An arginine near the start of the target chain is the landmark of this site, presenting a positive charge beside a patch of leucines and phenylalanines. The target is ATP synthase subunit delta from Candidatus Lambdaproteobacteria, possibly a single domain of it, and the binder is a 79-residue helical miniprotein. All structures here are predicted, and every verdict on binding is computed from them rather than measured.

Target sequence: MEGVIAKRYAKALLGLSPDPSKTAEELNALASAYSENPDFLALIAAPKLGTGAKERTIGEIAKAMGLEAQTTKFARFLAHKNRFTLIPQVANAFEKMALQKLGRGKAKMVTAFELTNAEVKGLTKKISEYTQLEVSLEVEVDKSILGGAITQIGSLVLDGSVKNRLNMIKETIARGI

Starting binder: MEELVKELKELLRKAYKIIDKMSEEDMDELEDNLEDIYEILLIRKEAGEASENIKEAMYLIEKVLEKLAAKMLKNFFAQ

A model of the two together, with the target as the first chain:
Amino acid sequence: MEGVIAKRYAKALLGLSPDPSKTAEELNALASAYSENPDFLALIAAPKLGTGAKERTIGEIAKAMGLEAQTTKFARFLAHKNRFTLIPQVANAFEKMALQKLGRGKAKMVTAFELTNAEVKGLTKKISEYTQLEVSLEVEVDKSILGGAITQIGSLVLDGSVKNRLNMIKETIARGI
Amino acid sequence: MEELVKELKELLRKAYKIIDKMSEEDMDELEDNLEDIYEILLIRKEAGEASENIKEAMYLIEKVLEKLAAKMLKNFFAQ
């Protein structure tokens, strides 16, 4: 449910953003500052601090970070709605929407093993050719998958894991029977 | 529940038309109520218990909520 709410606010902001790439950068910076700073986390979580005071303080933090007026106003808006805890999800959803609008893509690949820089570069090229987007690739290692890779580009998921291959083999056998 | 969902759909169509005239307090209240209703209907859909009537209502809720978010953000930016 929070992801649905976050996407809705991200879509609303996208409609008002004159520079979606810059807005996406600033939202990511704000989300990182929130998630990585215990004082910021504590500020938002404080039950005795009213939403008006949270809004003002968040606005000052955004200004101190040098964020543009529109991003600062949006941060204040989320605080006003008592929904600033959604900022990581809003930033993620906004970035995806901004990249799609610009004909660009960010792919996240989960692999069982680390990849060399050459392998990452080659995969980035292939994904860009397949999707017809300018793709940047982020690689994460997760040994719990049984080999292969899972790649996500916006809402598109490319699952090359052994699990997915086994499922496809099972389907092929079922069709033969 | 089907009769209540039919009544809800009619209210949503009316609400959609009047959002631009609503006060901020009324928009907040409508947003909160619709989000709560959406969660209830989503639980039924995920359990495989969503009729076409329920799915239609969920679509209409999404449209009203999108318009509310856009209007509230635009109003906030105009301050």
């Amino acid at each position: 449910m929070e992801g649905v709410i976050a996407k809705r606010y991200a879509k609303a902001l996208l409609g008002l953003s004159p520079d979606p790439s810059k807005t996406a950068e600033e939202l990511n910076a704000l989300a990182s500052a929130y998630s990585e700073n215990p004082d910021f986390l504590a500020l938002i979580a404080a039950p005795k601090l009213g939403t008006g005071a949270k809004e003002r303080t968040i606005g000052e933090i955004a200004k101190a970070m040098g964020l543009e007026a529109q991003t600062t106003k949006f941060a204040r808006f989320l605080a006003h709605k008592n929904r600033f805890t959604l900022i990581p999800q809003v930033a993620n959803a906004f970035e995806k929407m901004a990249l799609q609008k610009l004909g660009r893509g960010k792919a996240k690949m989960v692999t069982a093993f680390e990849l060399t820089n050459a392998e990452v570069k080659g995969l980035t090229k292939k994904i860009s050719e397949y999707t017809q987007l300018e793709v940047s690739l982020e690689v994460e290692v997760d040994k719990s998958i049984l080999g292969g890779a899972i790649t996500q580009i916006g809402s598109l998921v490319l699952d090359g894991s052994v699990k997915n291959r086994l499922n496809m083999i099972k389907e092929t056998i079922a069709r033969g029977i | 529940m089907e009769e209540l969902v039919k009544e809800l759909k009619e209210l949503l169509r009316k609400a959609y038309k009047i959002i631009d005239k609503m006060s901020e307090e009324d928009m907040d209240e409508l947003e909160d109520n619709l989000e709560d209703i959406y969660e209830i209907l989503l639980i039924r859909k995920e359990a495989g218990e969503a009729s076409e009537n329920i799915k239609e209502a969920m679509y209409l809720i999404e449209k009203v909520l999108e318009k509310l978010a856009a209007k509230m953000l635009k109003n906030f930016f105009a301050q």

That arginine is the target's R8. Initially, the binder's second helix offers D28, E31 and E35 to the basic group formed by target R8, K81 and R83, while its third helix lays L73, F76 and F77 against the largely nonpolar surface nearby. Mutations always refer to the binder, and each trial builds on the current lead, the best design so far.

## Trial 1: positions 62 and 69

Here E62L+A69D is examined. Binding to the target is predicted to be enhanced.

Both positions lie on helix 3. D69 keeps the alanine's packing against target R8 and Y9 and adds a salt bridge to R8. L62 grazes target V4 and R8, where the glutamate had no stable contact. Binder E31 also gains a bridge to R8, while losing its hydrogen bond to target Y9. Better charge pairing around the arginine is a plausible explanation, although the leucine may contribute. This variant becomes the current lead.

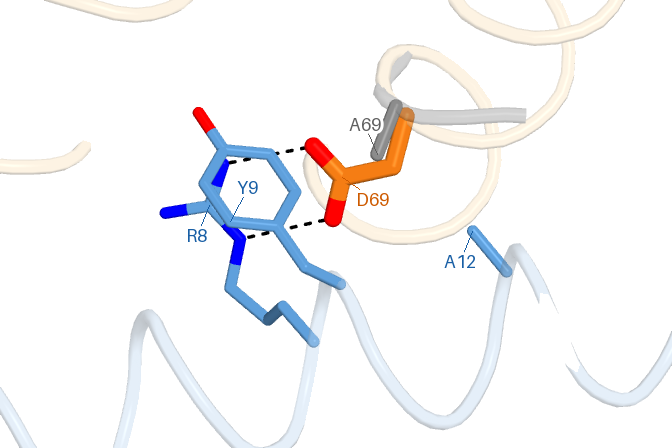
A69D near target R8, Y9 and A12, with the old side chain in gray, the new one in orange and target residues in blue. The close-ups each come from a single predicted structure, whose polar contacts are dashed; a bond that most other predictions lack is treated as absent in the text.

## Trial 2: positions 11, 33, 34 and 72

The next entry is L11E+N33D+L34M+M72W. Predicted affinity is roughly maintained.

Position 11 on helix 1 and positions 33 and 34 on helix 2 make no lasting target contact in either form. On helix 3, W72 rests against target F77 as the methionine did, so the larger ring finds no new partner. The pose shifts and binder K74 meets target L16, with no clear net benefit. The current lead stays.

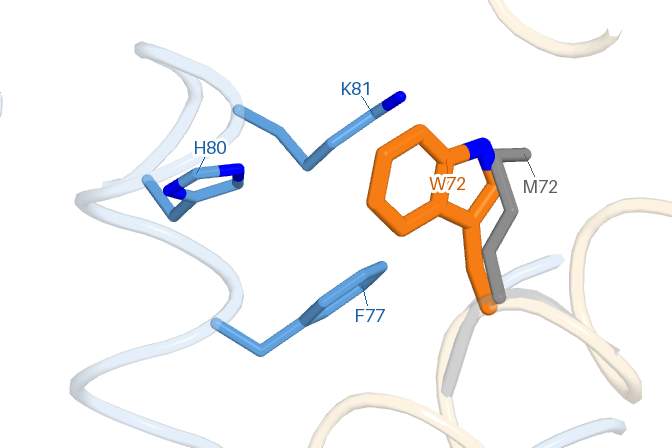
M72W beside target F77, H80 and K81.

## Trial 3: positions 26, 29, 49 and 76

For D26W+E29D+E49Q+F76K, the takeaway is that predicted binding deteriorates sharply.

The variant cannot be placed on the target with confidence. Of the replaced residues, only F76 on helix 3 had steady contacts, lying against target R76, F77 and H80. Lysine removes its aromatic face and brings positive charge toward an arginine. That makes F76K the likeliest cause, though the changes on helix 2 and in the following loop cannot be excluded. None is kept.

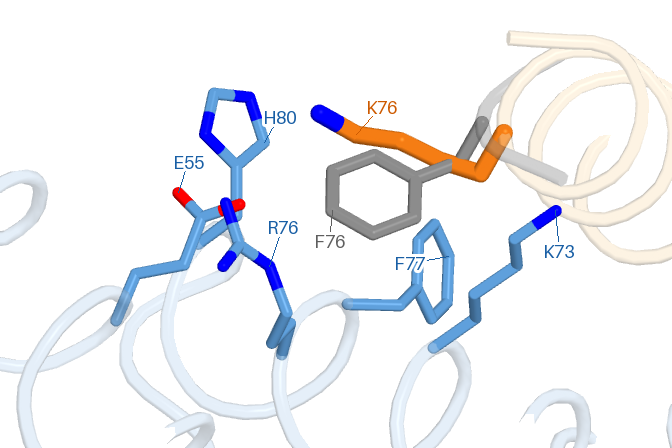
F76K with target E55, K73, R76, F77 and H80.

## Trial 4: positions 31 and 49

Here E31Q+E49L lowers predicted binding by a wide margin.

On helix 2, E31 forms salt bridges with target R8, K81 and R83, whereas the neutral Q31 makes only a hydrogen bond to K81. Loop position 49 stays clear of the target as either glutamate or leucine. The visible change is thus at 31, but this pair cannot show whether the cost comes from there, from the loop or from the combination. The variant is set aside.

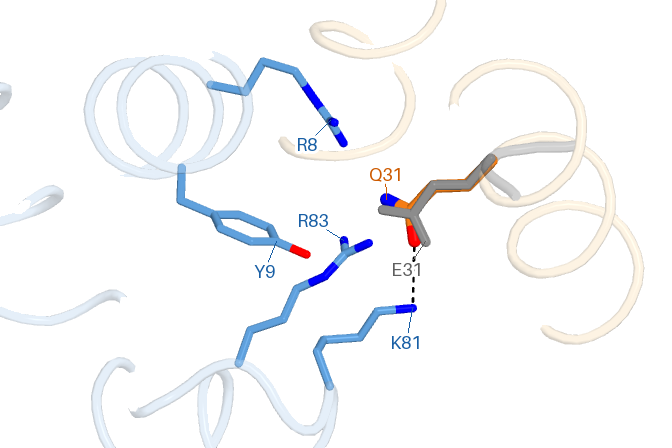
E31Q among target R8, Y9, K81 and R83.

## Trial 5: positions 26 and 62

Against the current lead, D26F+L62H is predicted to make a much poorer binder.

F26 on helix 2 reaches target T172, which the aspartate did not, and H62 packs against target R8, which the leucine only brushed. These added contacts do not explain the decline. Losing an acid near a basic target, or setting histidine beside arginine, might be unfavorable. The current lead is retained.

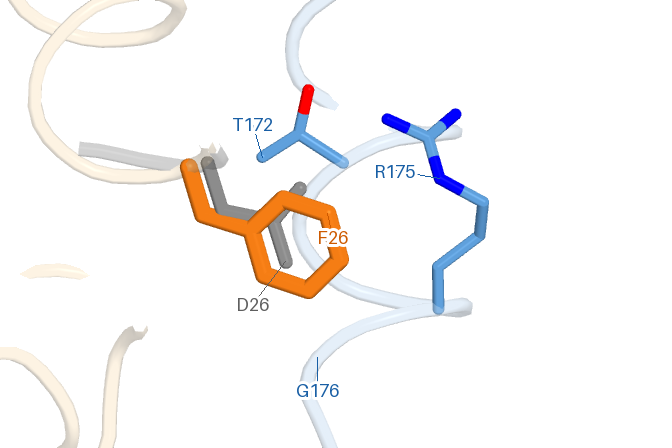
D26F near target T172, R175 and G176.

## Trial 6: positions 11, 33, 44 and 77

Here L11W+N33L+R44H+F77D is examined. Modelled binding is greatly diminished.

No reliable pose emerges. Binder L11, N33 and R44 had no stable target contacts, but F77, at the end of helix 3, nestled among target L13, L16, Q70, K73 and F74. A short, charged aspartate cannot fill that space and is costly to shield from water, so it is the main suspect. All four mutations are dropped.

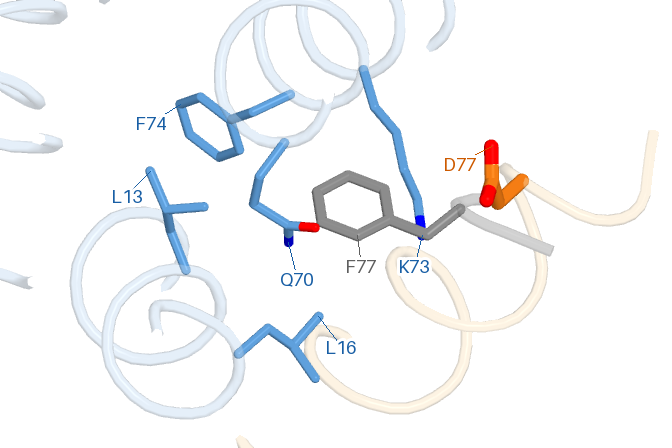
F77D with target L13, L16, Q70, K73 and F74.

## Trial 7: positions 1 and 66

Next comes M1W+E66A. Predicted affinity worsens.

At the binder's N-terminus, tryptophan gains packing against target D159 and V162. On helix 3, alanine gives up both the packing and the salt bridge that E66 made with target K11. A reasonable inference is that the new terminal contact does not repay the lost charge pair. The current lead is unchanged.

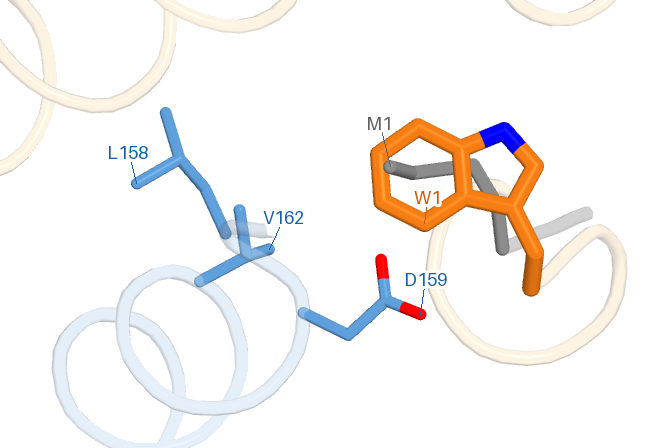
M1W beside target L158, D159 and V162.

## Trial 8: positions 35 and 73

The takeaway for E35D+L73N is a steep fall in predicted binding.

The prediction settles on no trustworthy arrangement. E35 on helix 2 had touched target M1 and bridged to R8 and R83, and aspartate offers the same charge with less reach. L73 on helix 3 had sat among target A12, L13, L16, F74 and F77, nonpolar surroundings that poorly suit an amide. Either substitution could be responsible, and neither is kept.

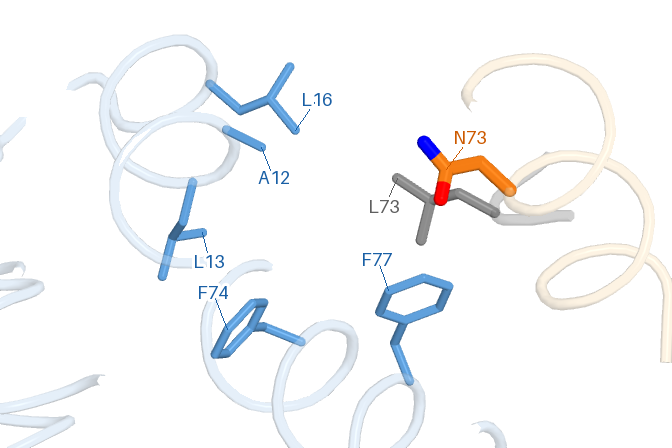
L73N with target A12, L13, L16, F74 and F77.

## Trial 9: positions 31, 47, 68 and 72

Here E31Q+A47K+L68I+M72Q raises predicted binding.

Q31 again trades its salt bridges for a hydrogen bond to target K81. Q72 preserves the methionine's packing on target F77 and also hydrogen-bonds to K81, so glutamine seems suited to this border between aromatic and charged surface. Positions 47 on helix 2 and 68 on helix 3 remain out of contact. No single mutation can be credited, but the loss of E31's charge is evidently tolerable here, which points to E49L or its pairing with E31Q in trial 4. All four mutations enter the current lead.

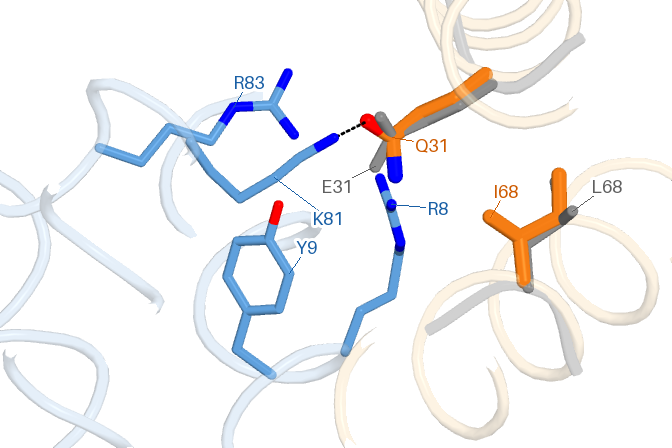
E31Q+L68I, shown with target R8, Y9, K81 and R83.

## Trial 10: positions 31 and 76

Relative to the current lead, Q31Y+F76L is expected to bind far less well.

The complex has no dependable pose. Tyrosine puts a bulky ring where Q31 bonded to target K81. Leucine keeps position 76 hydrophobic but lacks the flat face that lay against target E55, R76, F77 and H80. Shape may matter at both sites, though their effects cannot be separated. The variant is discarded.

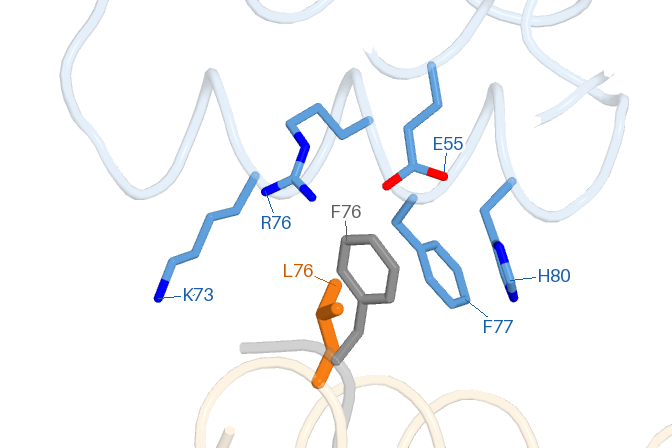
F76L with target E55, K73, R76, F77 and H80.

## Trial 11: positions 33 and 42

Here N33T+L42M is examined. Computed binding is enhanced.

Both helix 2 positions previously lacked steady contacts. Now T33, whose methyl group suits a nonpolar neighbor, packs against target L166, and the flexible M42 reaches target M1. The pose shifts, bringing binder M1, L4 and E7 against target I173, T172 and R165, respectively. The gain probably reflects this broader engagement of the target's C-terminal helix. Both mutations are carried forward.

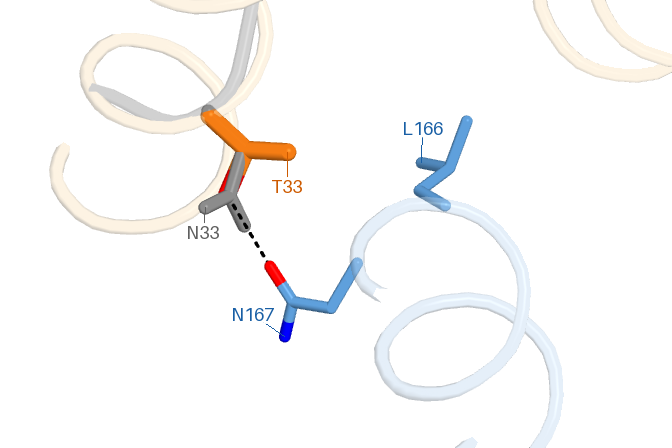
N33T near target L166 and N167, with the old binder laid onto the new pose.

## Trial 12: positions 76 and 77

This entry is F76Y+F77E. Predicted affinity worsens greatly.

Y76 still packs against target R76, F77 and H80, and its hydroxyl allows a hydrogen bond to E55. E77 keeps its packing and backbone hydrogen bond with target K73 but loses L13, L16, Q70 and F74. Binder E7 and E39 also lose their packing on target R165 and M1. As in trial 6, an acid seems unable to replace the ring at 77, although tyrosine's own effect is unresolved. The current lead stands.

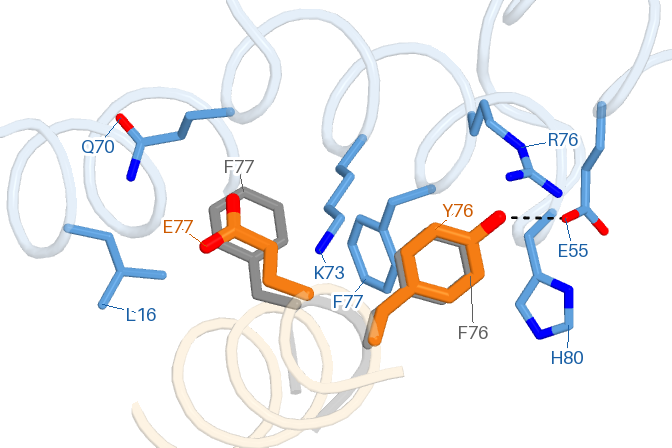
F76Y+F77E with target L16, E55, Q70, K73, R76, F77 and H80.

## Trial 13: positions 21 and 31

For K21S+Q31W, the takeaway is that modelled binding deteriorates severely.

On helix 1, K21 packed against target T151, while the shorter serine just skims G154. W31 exchanges the hydrogen bond to target K81 for packing on I5 and R83. Elsewhere, binder E7, Y38 and M42 lose their packing on target R165, V4 and M1, respectively. Together with trial 10, this suggests that a large ring at 31 disturbs the fit. Neither mutation is adopted.

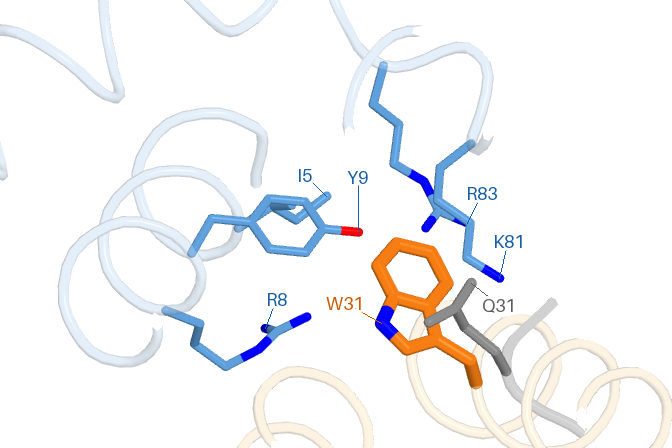
Q31W among target I5, R8, Y9, K81 and R83.

## Trial 14: positions 30 and 72

Here L30K+Q72N lowers predicted binding.

On helix 2, lysine loses L30's light touch on target L166. N72 still meets target F77 but, being a methylene shorter than glutamine, no longer bonds to K81. The pose moves, undoing the packing that binder M1, L4 and E7 gained in trial 11. Local and distant losses may both count, and the current lead is kept.

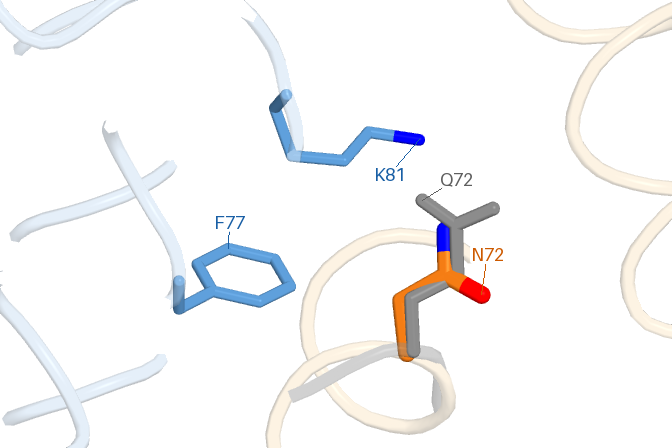
Q72N beside target F77 and K81.

## Trial 15: positions 30 and 69

Against the current lead, L30P+D69S is predicted to leave a far weaker binder.

P30 makes no steady target contact, and proline may distort helix 2. S69 still packs against target R8 and Y9, but its link to R8 becomes a hydrogen bond in place of a salt bridge. The pose shifts, so that binder E66 touches R8 while binder M1, L4 and E7 again lose their packing. Helix distortion and weaker charge pairing are both plausible causes. The variant is not retained.

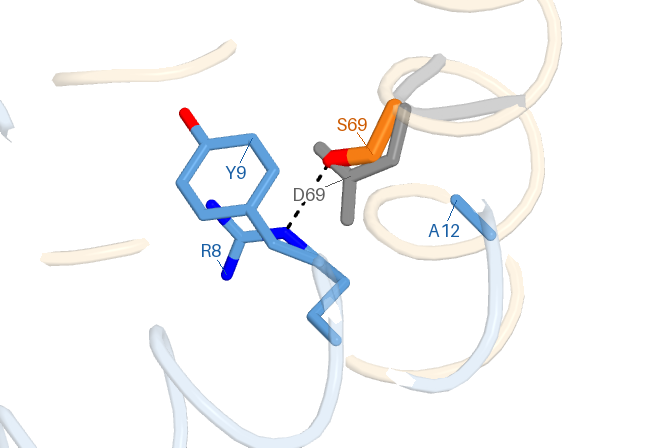
D69S near target R8, Y9 and A12.

## What the target asks of a binder

The best design comes from trial 11 and carries E31Q+N33T+L42M+A47K+E62L+L68I+A69D+M72Q. It is predicted to bind far better than the starting design, with a confidently modelled interface.

Final binder: MEELVKELKELLRKAYKIIDKMSEEDMDELQDTLEDIYEILMIRKEKGEASENIKEAMYLILKVLEKIDAKQLKNFFAQ

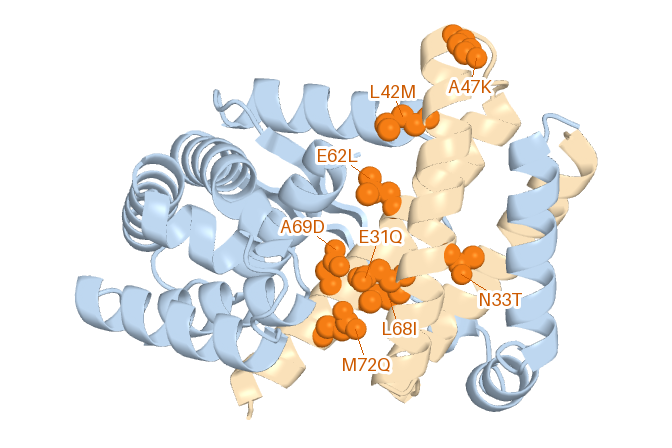
The final complex, with the target in pale blue, the binder in pale orange and side chains that differ from the start as orange spheres.

Since the mutations came in groups, preferences at individual positions are inferences. The predictions favor a hydrophobic anchor on helix 3, with leucine at 73 and phenylalanine at 76 and 77 covering the patch around target L13, L16, F74 and F77. Around it they favor acids matched to the target's bases: binder E35 to R8 and R83, D69 to R8, E66 to K11 and D28 to K81. Glutamines at 31 and 72 have the reach to hydrogen-bond with target K81.

The favored pose also engages the target's C-terminal region. Binder L4, L8, L11, T33 and I40 supply packing there, while E7 pairs with target R165, D26 and E29 with K163, and D36 with K170. On the opposite end of the target chain, M1 is met by binder Y38 and M42.

The predictions argue against charged or small polar residues in the anchor, large rings at 31, lysine or proline at 30, and shortening or removing the acids at 35, 66 and 69. An added contact alone is a poor guide, and the favored designs gain theirs while preserving the anchor and most of the surrounding charge pairs.